# A nanobody against an Enterocloster core-binding domain

A tyrosine on one helix of the target meets both the framework and the CDR3 loop of the starting nanobody. Around it lies a mostly helical surface of aromatic, aliphatic and charged side chains. The target is a core-binding (CB) domain-containing protein from Enterocloster, possibly just one domain of it.

Target sequence: MIKEFVNYISSKEASDDTIKDYQLALNKIESDCNQDLNNISQDTLKEYIHRMKSAGLTLTTVKHRFYILLAYYKWAVASKYIDVNPVEGIMSEVDKWYAMA

Starting nanobody: DVQLVESGGGLVQPGGSLRLSCAASGRTRGLYAMGWFRQAPGKEREFVVAILTLFDDFDAVSLEGRFTISRDNAKNTVYLQINSLRPEDTAVYYCASTRSLKGLFGWSVEDVDYWGQGTLVTVSS

This is the structural model for those sequences.
């Protein structure tokens, strides 16, 4: 589904840098979680915040990745690929989960 | 090739509220984000808040504090609601936009591709 999402943002005339960054980030997240994006649970995403902090990623970088995920999952729900957005309800708490890690 | 026009500035009393508007025109397709900076007298221009504009469905990003950003997709317009105004909020407020992902959170002035002309907000003491 990542290719279809990339086609979607290209159709909105996103810059080449934005397209590359989104594609790389989504592929990285899928690889890091060892799951298809459409199967990742909210609990897995919370654990992922802790892993990213442990790997030395800054809060700004973590928030950036989560906004990329939010954009992906909103599109996936609107396109009927998934029923529930797993990032919904945790976007406002990313700072808190990061600090607790 | 993008023009940003702010409006809604003016003189307000402490504790009051203002709603600033920024209308984007020109080559607005592919704009990644829009947001607000402000510059108080004698200070550097500082980032206030931003929202993703590339996506039509993502106009309701939850923000903290006295500043709320929103947008009207149909009009390529973003709004800044400023509540509980204080004298230290006195500044020229600038609309800003970028095509690049960089600087979405904690923008610097170097991250901005397009600037508005600014609208003055004065909070009387």
């Amino acid at each position: 589904m990542i290719k279809e999402f990339v086609n979607y943002i290209s159709s909105k005339e996103a810059s080449d840098d934005t397209i590359k960054d989104y594609q790389l980030a989504l592929n990285k997240i899928e690889s890091d979680c060892n799951q298809d994006l459409n199967n990742i649970s909210q609990d897995t995403l919370k654990e992922y915040i802790h892993r990213m902090k442990s790997a030395g990623l800054t809060l700004t970088t973590v928030k950036h990745r989560f906004y990329i995920l939010l954009a992906y999952y909103k599109w996936a729900v609107a396109s009927k690929y998934i029923d529930v957005n797993p990032v919904e309800g945790i976007m406002s708490e990313v700072d808190k989960w990061y600090a607790m890690a | 090739d993008v023009q940003l026009v702010e409006s809604g500035g003016g003189l307000v009393q402490p504790g009051g509220s203002l709603r600033l508007s920024c209308a984007a025109s020109g080559r607005t397709r592919g704009l990644y984000a829009m947001g607000w900076f402000r510059q108080a007298p004698g200070k550097e221009r500082e980032f206030v808040v931003a929202i993703l504009t590339l996506f039509d469905d993502f106009d309701a990003v939850s923000l903290e504090g006295r500043f709320t950003i929103s947008r009207d997709n149909a009009k390529n317009t973003v709004y800044l609601q400023i509540n509980s105004l204080r004298p230290e909020d006195t500044a020229v407020y600038y609309c800003a936009s970028t095509r690049s992902l960089k600087g979405l959170f904690g923008w610097s002035v170097e991250d901005v591709d397009y600037w508005g002309q600014g609208t003055l907000v004065t909070v009387s003491s």

Plausible as they may look, all structures and binding effects here are computed, not measured. Numbering is sequential along each chain and follows no antibody scheme. Each design makes one or more swaps in the running best, initially the starting nanobody, and is compared with it.

## The rim around Lys12 and the aromatic contacts

The first design pairs Y32N in CDR1 with L54Y in CDR2. The binder's Tyr32 lies against the target's Thr18 and Tyr22, hydrogen bonding to the latter, while Leu54 rests on the target's Ala14. The pair is predicted to hurt binding badly and is dropped. No reliable pose emerges, so either the lost ring or the added bulk could be responsible.

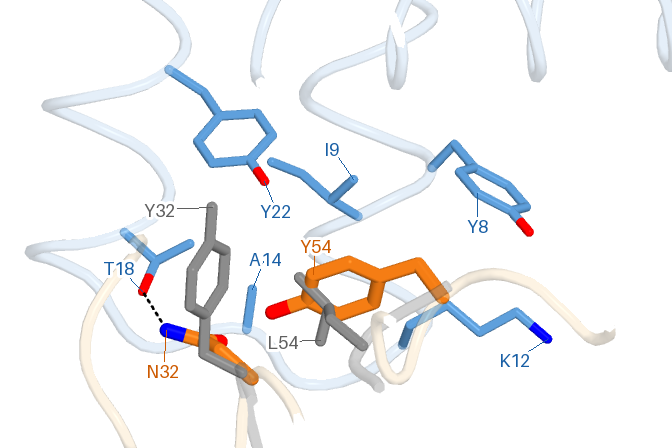
Y32N and L54Y near target Ala14, Thr18 and Tyr22, with old side chains gray, new ones orange and target residues blue. In every panel, a dashed line is a polar contact in that particular model; only those that persist from model to model count as bonds in the text.

The next combines G30N and F105I. The binder's Gly30 grazes the target's Lys12 and Glu13, and Phe105 in CDR3 leans on the target's Lys63 and Tyr67. With both in place, the binder is predicted to fall far short of the running best. Its placement is again uncertain, and the swaps' effects cannot be separated.

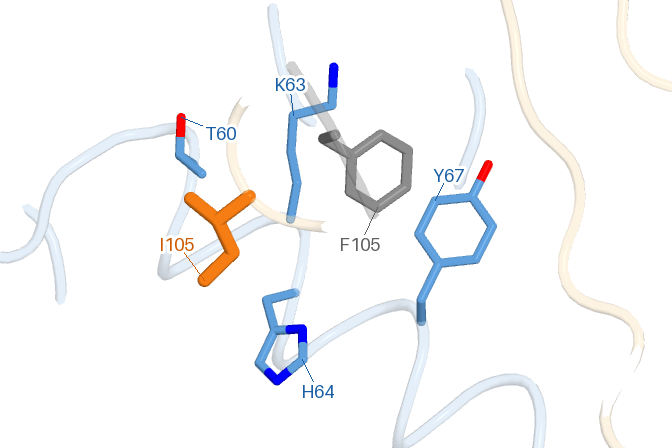
F105I, laid onto the earlier design's pose, beside target Thr60, Lys63, His64 and Tyr67.

D56N alters the CDR2 aspartate that forms a salt bridge with the target's Lys12. When it goes into the binder, predicted affinity falls steeply, so Asp56 stays. The model finds no convincing pose. Asparagine is similar in size but neutral, which suggests that the charge matters.

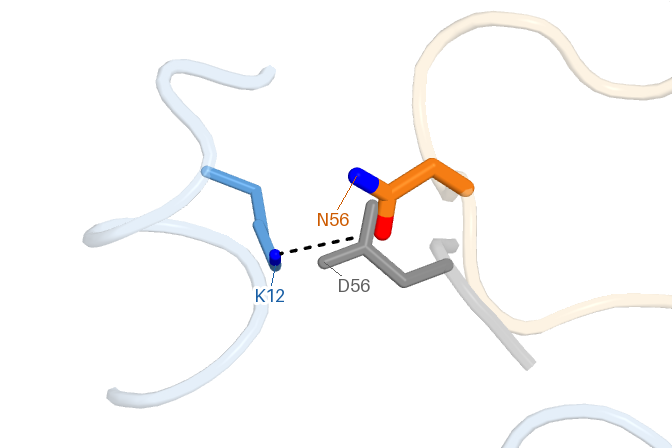
D56N beside target Lys12.

## Contacts along the helices

F58M replaces a CDR2 ring that covers the target's Leu70, Ala71 and Lys74. Under this swap, predicted binding is about the same, and the running best stands. Methionine covers the same residues, while the binder's Leu52 picks up the target's Tyr67. A flexible nonpolar chain apparently serves as well as the ring.

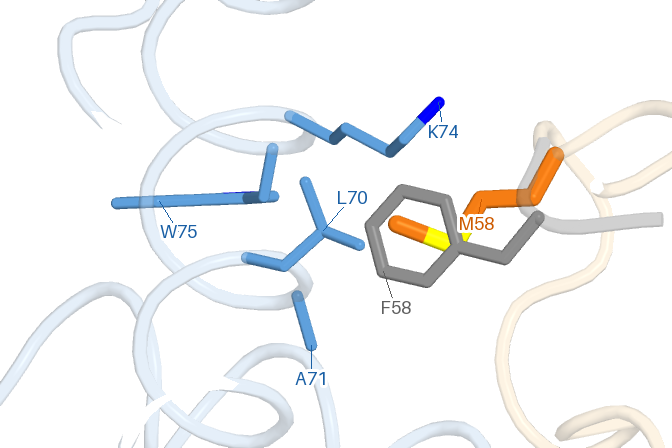
F58M near target Leu70, Ala71, Lys74 and Trp75.

L101G removes a CDR3 side chain that sits against the target's Asp21, Tyr22 and His64. Modeling suggests that the binder gains affinity, and this becomes the running best. Gly101 makes a backbone hydrogen bond to the target's Thr18, and the binder's Phe105 reaches His64. The loop may settle differently, offsetting the lost packing.

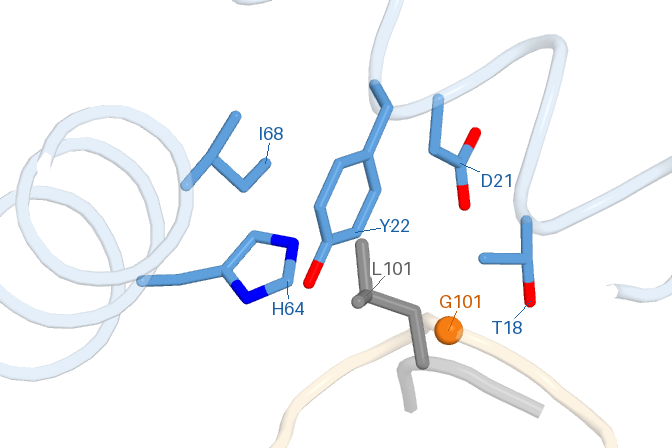
L101G among target Thr18, Asp21, Tyr22, His64 and Ile68.

Consider F58M again, now that Phe58 touches the target's Tyr67 as well as Leu70, Ala71 and Lys74. It leaves predicted binding essentially unchanged and is not kept. Methionine again preserves the ring's contacts, and a new backbone hydrogen bond from the binder's Asp59 to Tyr67 brings no clear advantage.

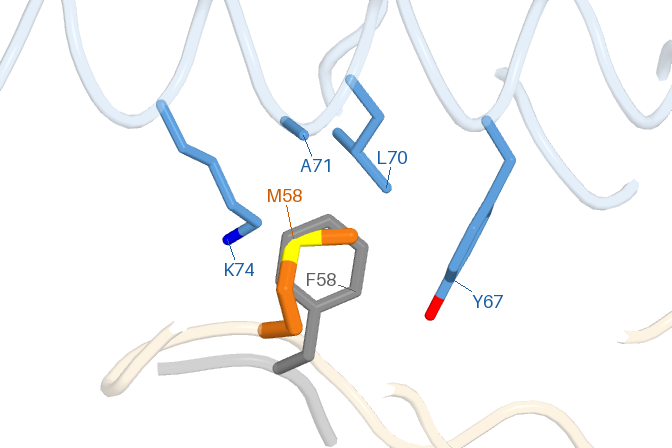
F58M against target Tyr67, Leu70, Ala71 and Lys74.

S100R and G103N come together in CDR3. Ser100 brushes the target's Ser15 and Thr18, and Gly103 has no lasting contact. With these in place, the binder is predicted to outperform the running best, and both carry forward. Arg100 only skims the surface, but Asn103 hydrogen bonds to the backbone of the target's Thr60 and lies against His64. The binder's Phe105 also gains Thr60. Asn103 offers the likelier explanation, though neither swap is tested alone.

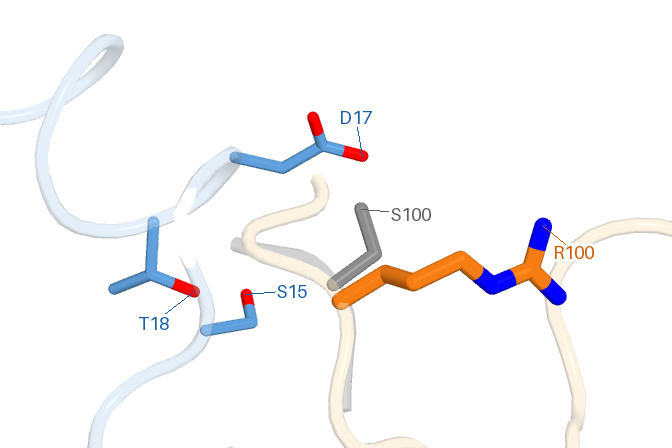
S100R near target Ser15, Asp17 and Thr18.

F58I and F105Y change two binder rings. Phe58 contacts the target's Tyr67, Leu70 and Lys74, while Phe105 spans Thr60, Lys63, His64 and Tyr67. With both swaps, predicted affinity falls, and the phenylalanines stay. Ile58 trades Tyr67 and Leu70 for Ala71, and Tyr105 loses His64, although the binder's Leu104 gains Tyr67. Either the branched chain or the added hydroxyl may fit less well.

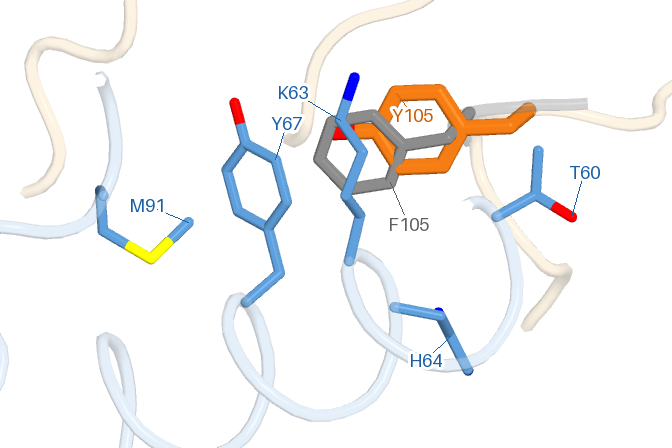
F105Y near target Thr60, Lys63, His64 and Tyr67.

D56Q and F58Y alter the binder's salt bridge to Lys12 and its packing on Tyr67, Leu70 and Lys74. Under this pair, predicted binding is far worse, and neither is kept. Gln56 finds no steady partner, Tyr58 retains only Lys74, and the binder's Val61 leaves Tyr67. The loss fits a role for the Asp56 charge, though Tyr58 may share the blame.

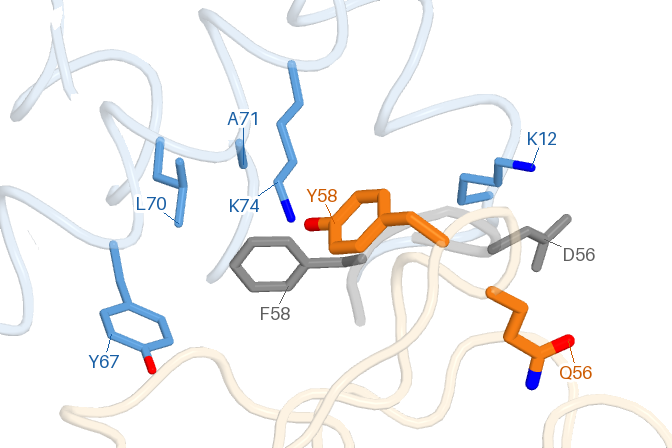
D56Q and F58Y near target Lys12, Tyr67, Leu70 and Lys74.

## CDR3 between Thr18 and Thr60

G101L and G106D add side chains to the binder. Gly101 holds the target's Thr18 through its backbone, and Gly106 makes no regular contact. Modeling suggests a gain in affinity, making this the running best. Leu101 keeps the hydrogen bond and packs against the target's Thr18, Asp21, Tyr22, His64 and Ile68, while Asp106 meets Thr60. Removing this leucine was favored earlier, so perhaps the altered loop now allows both bond and packing. Asp106 may also contribute.

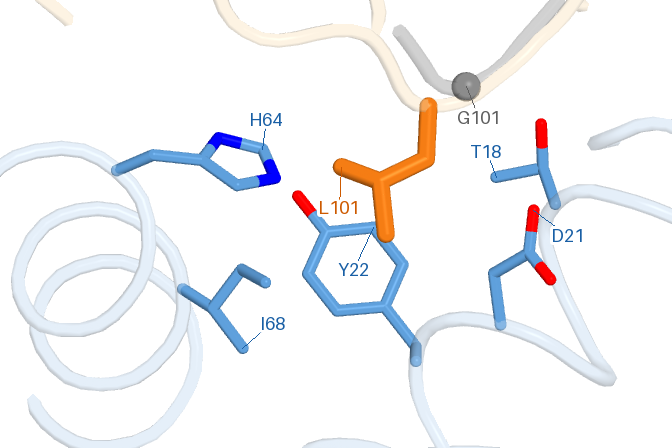
G101L among target Thr18, Asp21, Tyr22, His64 and Ile68.

Now take R100N with D106R. The binder's Arg100 by now rests on the target's Asp17 and forms a salt bridge with Asp21, while Asp106 touches Thr60. The pair makes little difference to predicted binding and is set aside. Asn100 hydrogen bonds to Thr18, Arg106 barely reaches the target, and the binder's Leu101 loses Thr18 and Asp21. Gains and losses may cancel.

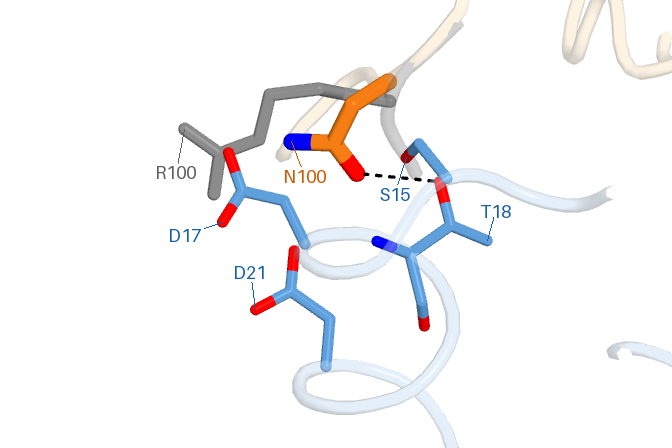
R100N near target Ser15, Asp17, Thr18 and Asp21.

## CDR2 and the aromatic surface

D57Q changes a binder residue that lies against the target's Lys74 and hydrogen bonds to it through the backbone. With it in place, the binder is predicted to roughly match the running best, so Asp57 remains. Glutamine keeps both interactions, as one might expect when the bond needs no particular side chain.

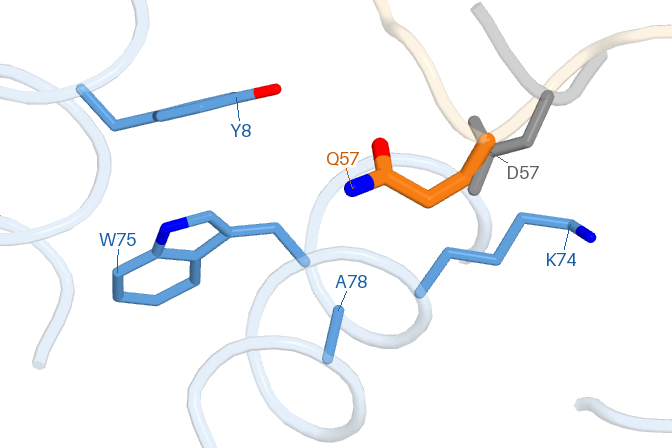
D57Q near target Tyr8, Lys74 and Trp75.

L52V shortens a CDR2 side chain that touches the target's Tyr67. When it goes in, predicted affinity rises, giving a new running best. Valine still touches Tyr67, while the binder's Phe55 loses the target's Phe5 and Asp106 loses Thr60. These contacts do not explain the gain.

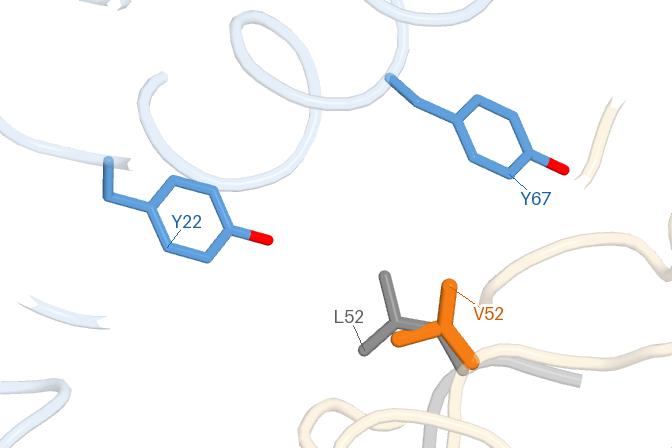
L52V beside target Tyr22 and Tyr67.

F55W and L101F enlarge two binder side chains. Phe55 nestles among the target's Tyr8, Ile9, Lys12, Tyr22 and Ala71, and Leu101 among Thr18, Asp21, Tyr22, His64 and Ile68. Under these swaps, predicted binding is much worse, and both are discarded. Phe101 keeps the leucine's partners, but Trp55 loses Lys12. The binder's Phe58 shifts from Tyr67 and Leu70 toward Tyr8 and Trp75, suggesting that extra bulk displaces CDR2.

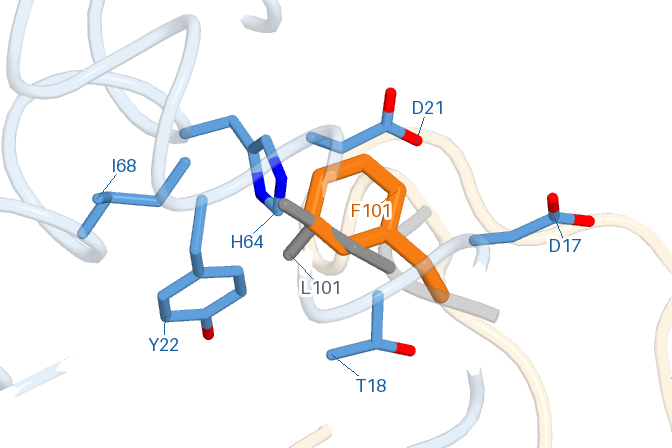
L101F among target Thr18, Asp21, Tyr22, His64 and Ile68.

## The patch around His64

N103G comes with V112I, both in CDR3. Asn103 bonds to the target's Thr60 backbone and rests on His64, whereas Val112 has no stable contact. Modeling suggests a large loss of affinity, so the running best holds. Gly103 merely grazes His64, the binder's Phe105 loses Thr60, and Ile112 still makes no steady contact. The missing asparagine is the likelier cause, though an indirect effect of Ile112 is possible.

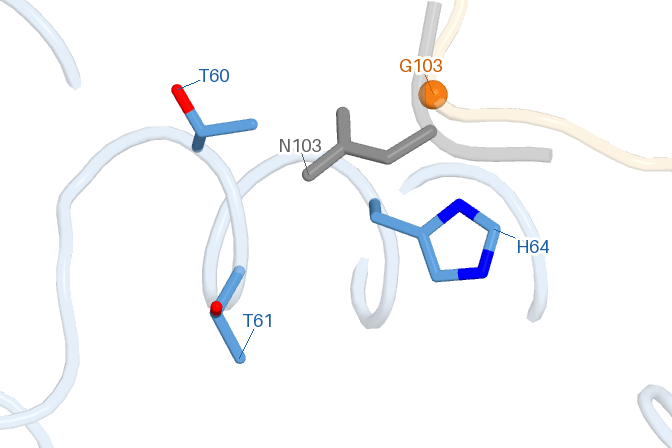
N103G near target Thr60, Thr61 and His64.

Consider N103L with F105D, which replace that same asparagine and the binder ring spanning Thr60, Lys63, His64 and Tyr67. Together they are predicted to hurt binding severely and are not kept. Leu103 touches Thr60 and His64 but cannot form the side-chain hydrogen bond. Asp105 makes a salt bridge with Lys63 and gives up the ring's packing. The new charge pair apparently cannot offset the combined losses.

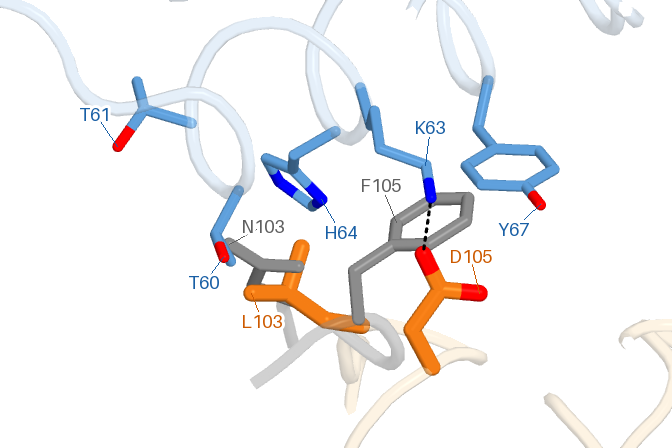
N103L and F105D near target Thr60, Lys63, His64 and Tyr67.

## What this target wants

The best design carries L52V, S100R, G103N and G106D. It is predicted to bind far better than the start, with a confidently modeled interface.

Final nanobody: DVQLVESGGGLVQPGGSLRLSCAASGRTRGLYAMGWFRQAPGKEREFVVAIVTLFDDFDAVSLEGRFTISRDNAKNTVYLQINSLRPEDTAVYYCASTRRLKNLFDWSVEDVDYWGQGTLVTVSS

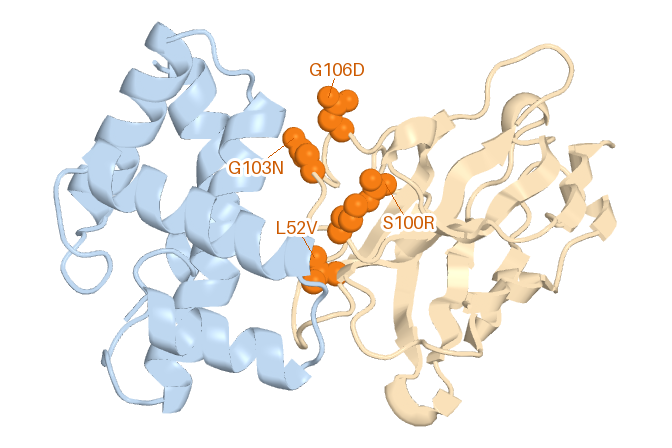
The whole final complex, with the target pale blue, the binder pale orange and side chains that differ from the start as orange spheres.

The predictions favor moderately sized nonpolar side chains over the target's helices: Phe55 by Tyr8, Ile9 and Tyr22, Leu101 by Tyr22, His64 and Ile68, and phenylalanine or methionine at 58 by Leu70 and Lys74. The target's Tyr67 gathers the binder's Phe58, Val61, Phe105 and residue 52, where valine is preferred to leucine. Leu101 appears to depend on its loop context.

Among polar contacts, the favored designs place Asn103 against the Thr60 backbone and use the binder's own backbone to reach Ser15, Thr18, Tyr67 and Lys74. At the rim, the binder's Arg29 pairs with Glu13, Tyr32 rests on Tyr22, and Leu54 covers Ala14. Asp56 seems worth keeping, although its Lys12 salt bridge is not among the final model's contacts. Positions 57, 100 and 106 appear more tolerant.

The predictions argue against neutralizing Asp56, enlarging 55 and 101 together, or replacing Asn103 or Phe105, though only the Asp56 warning rests on an isolated swap.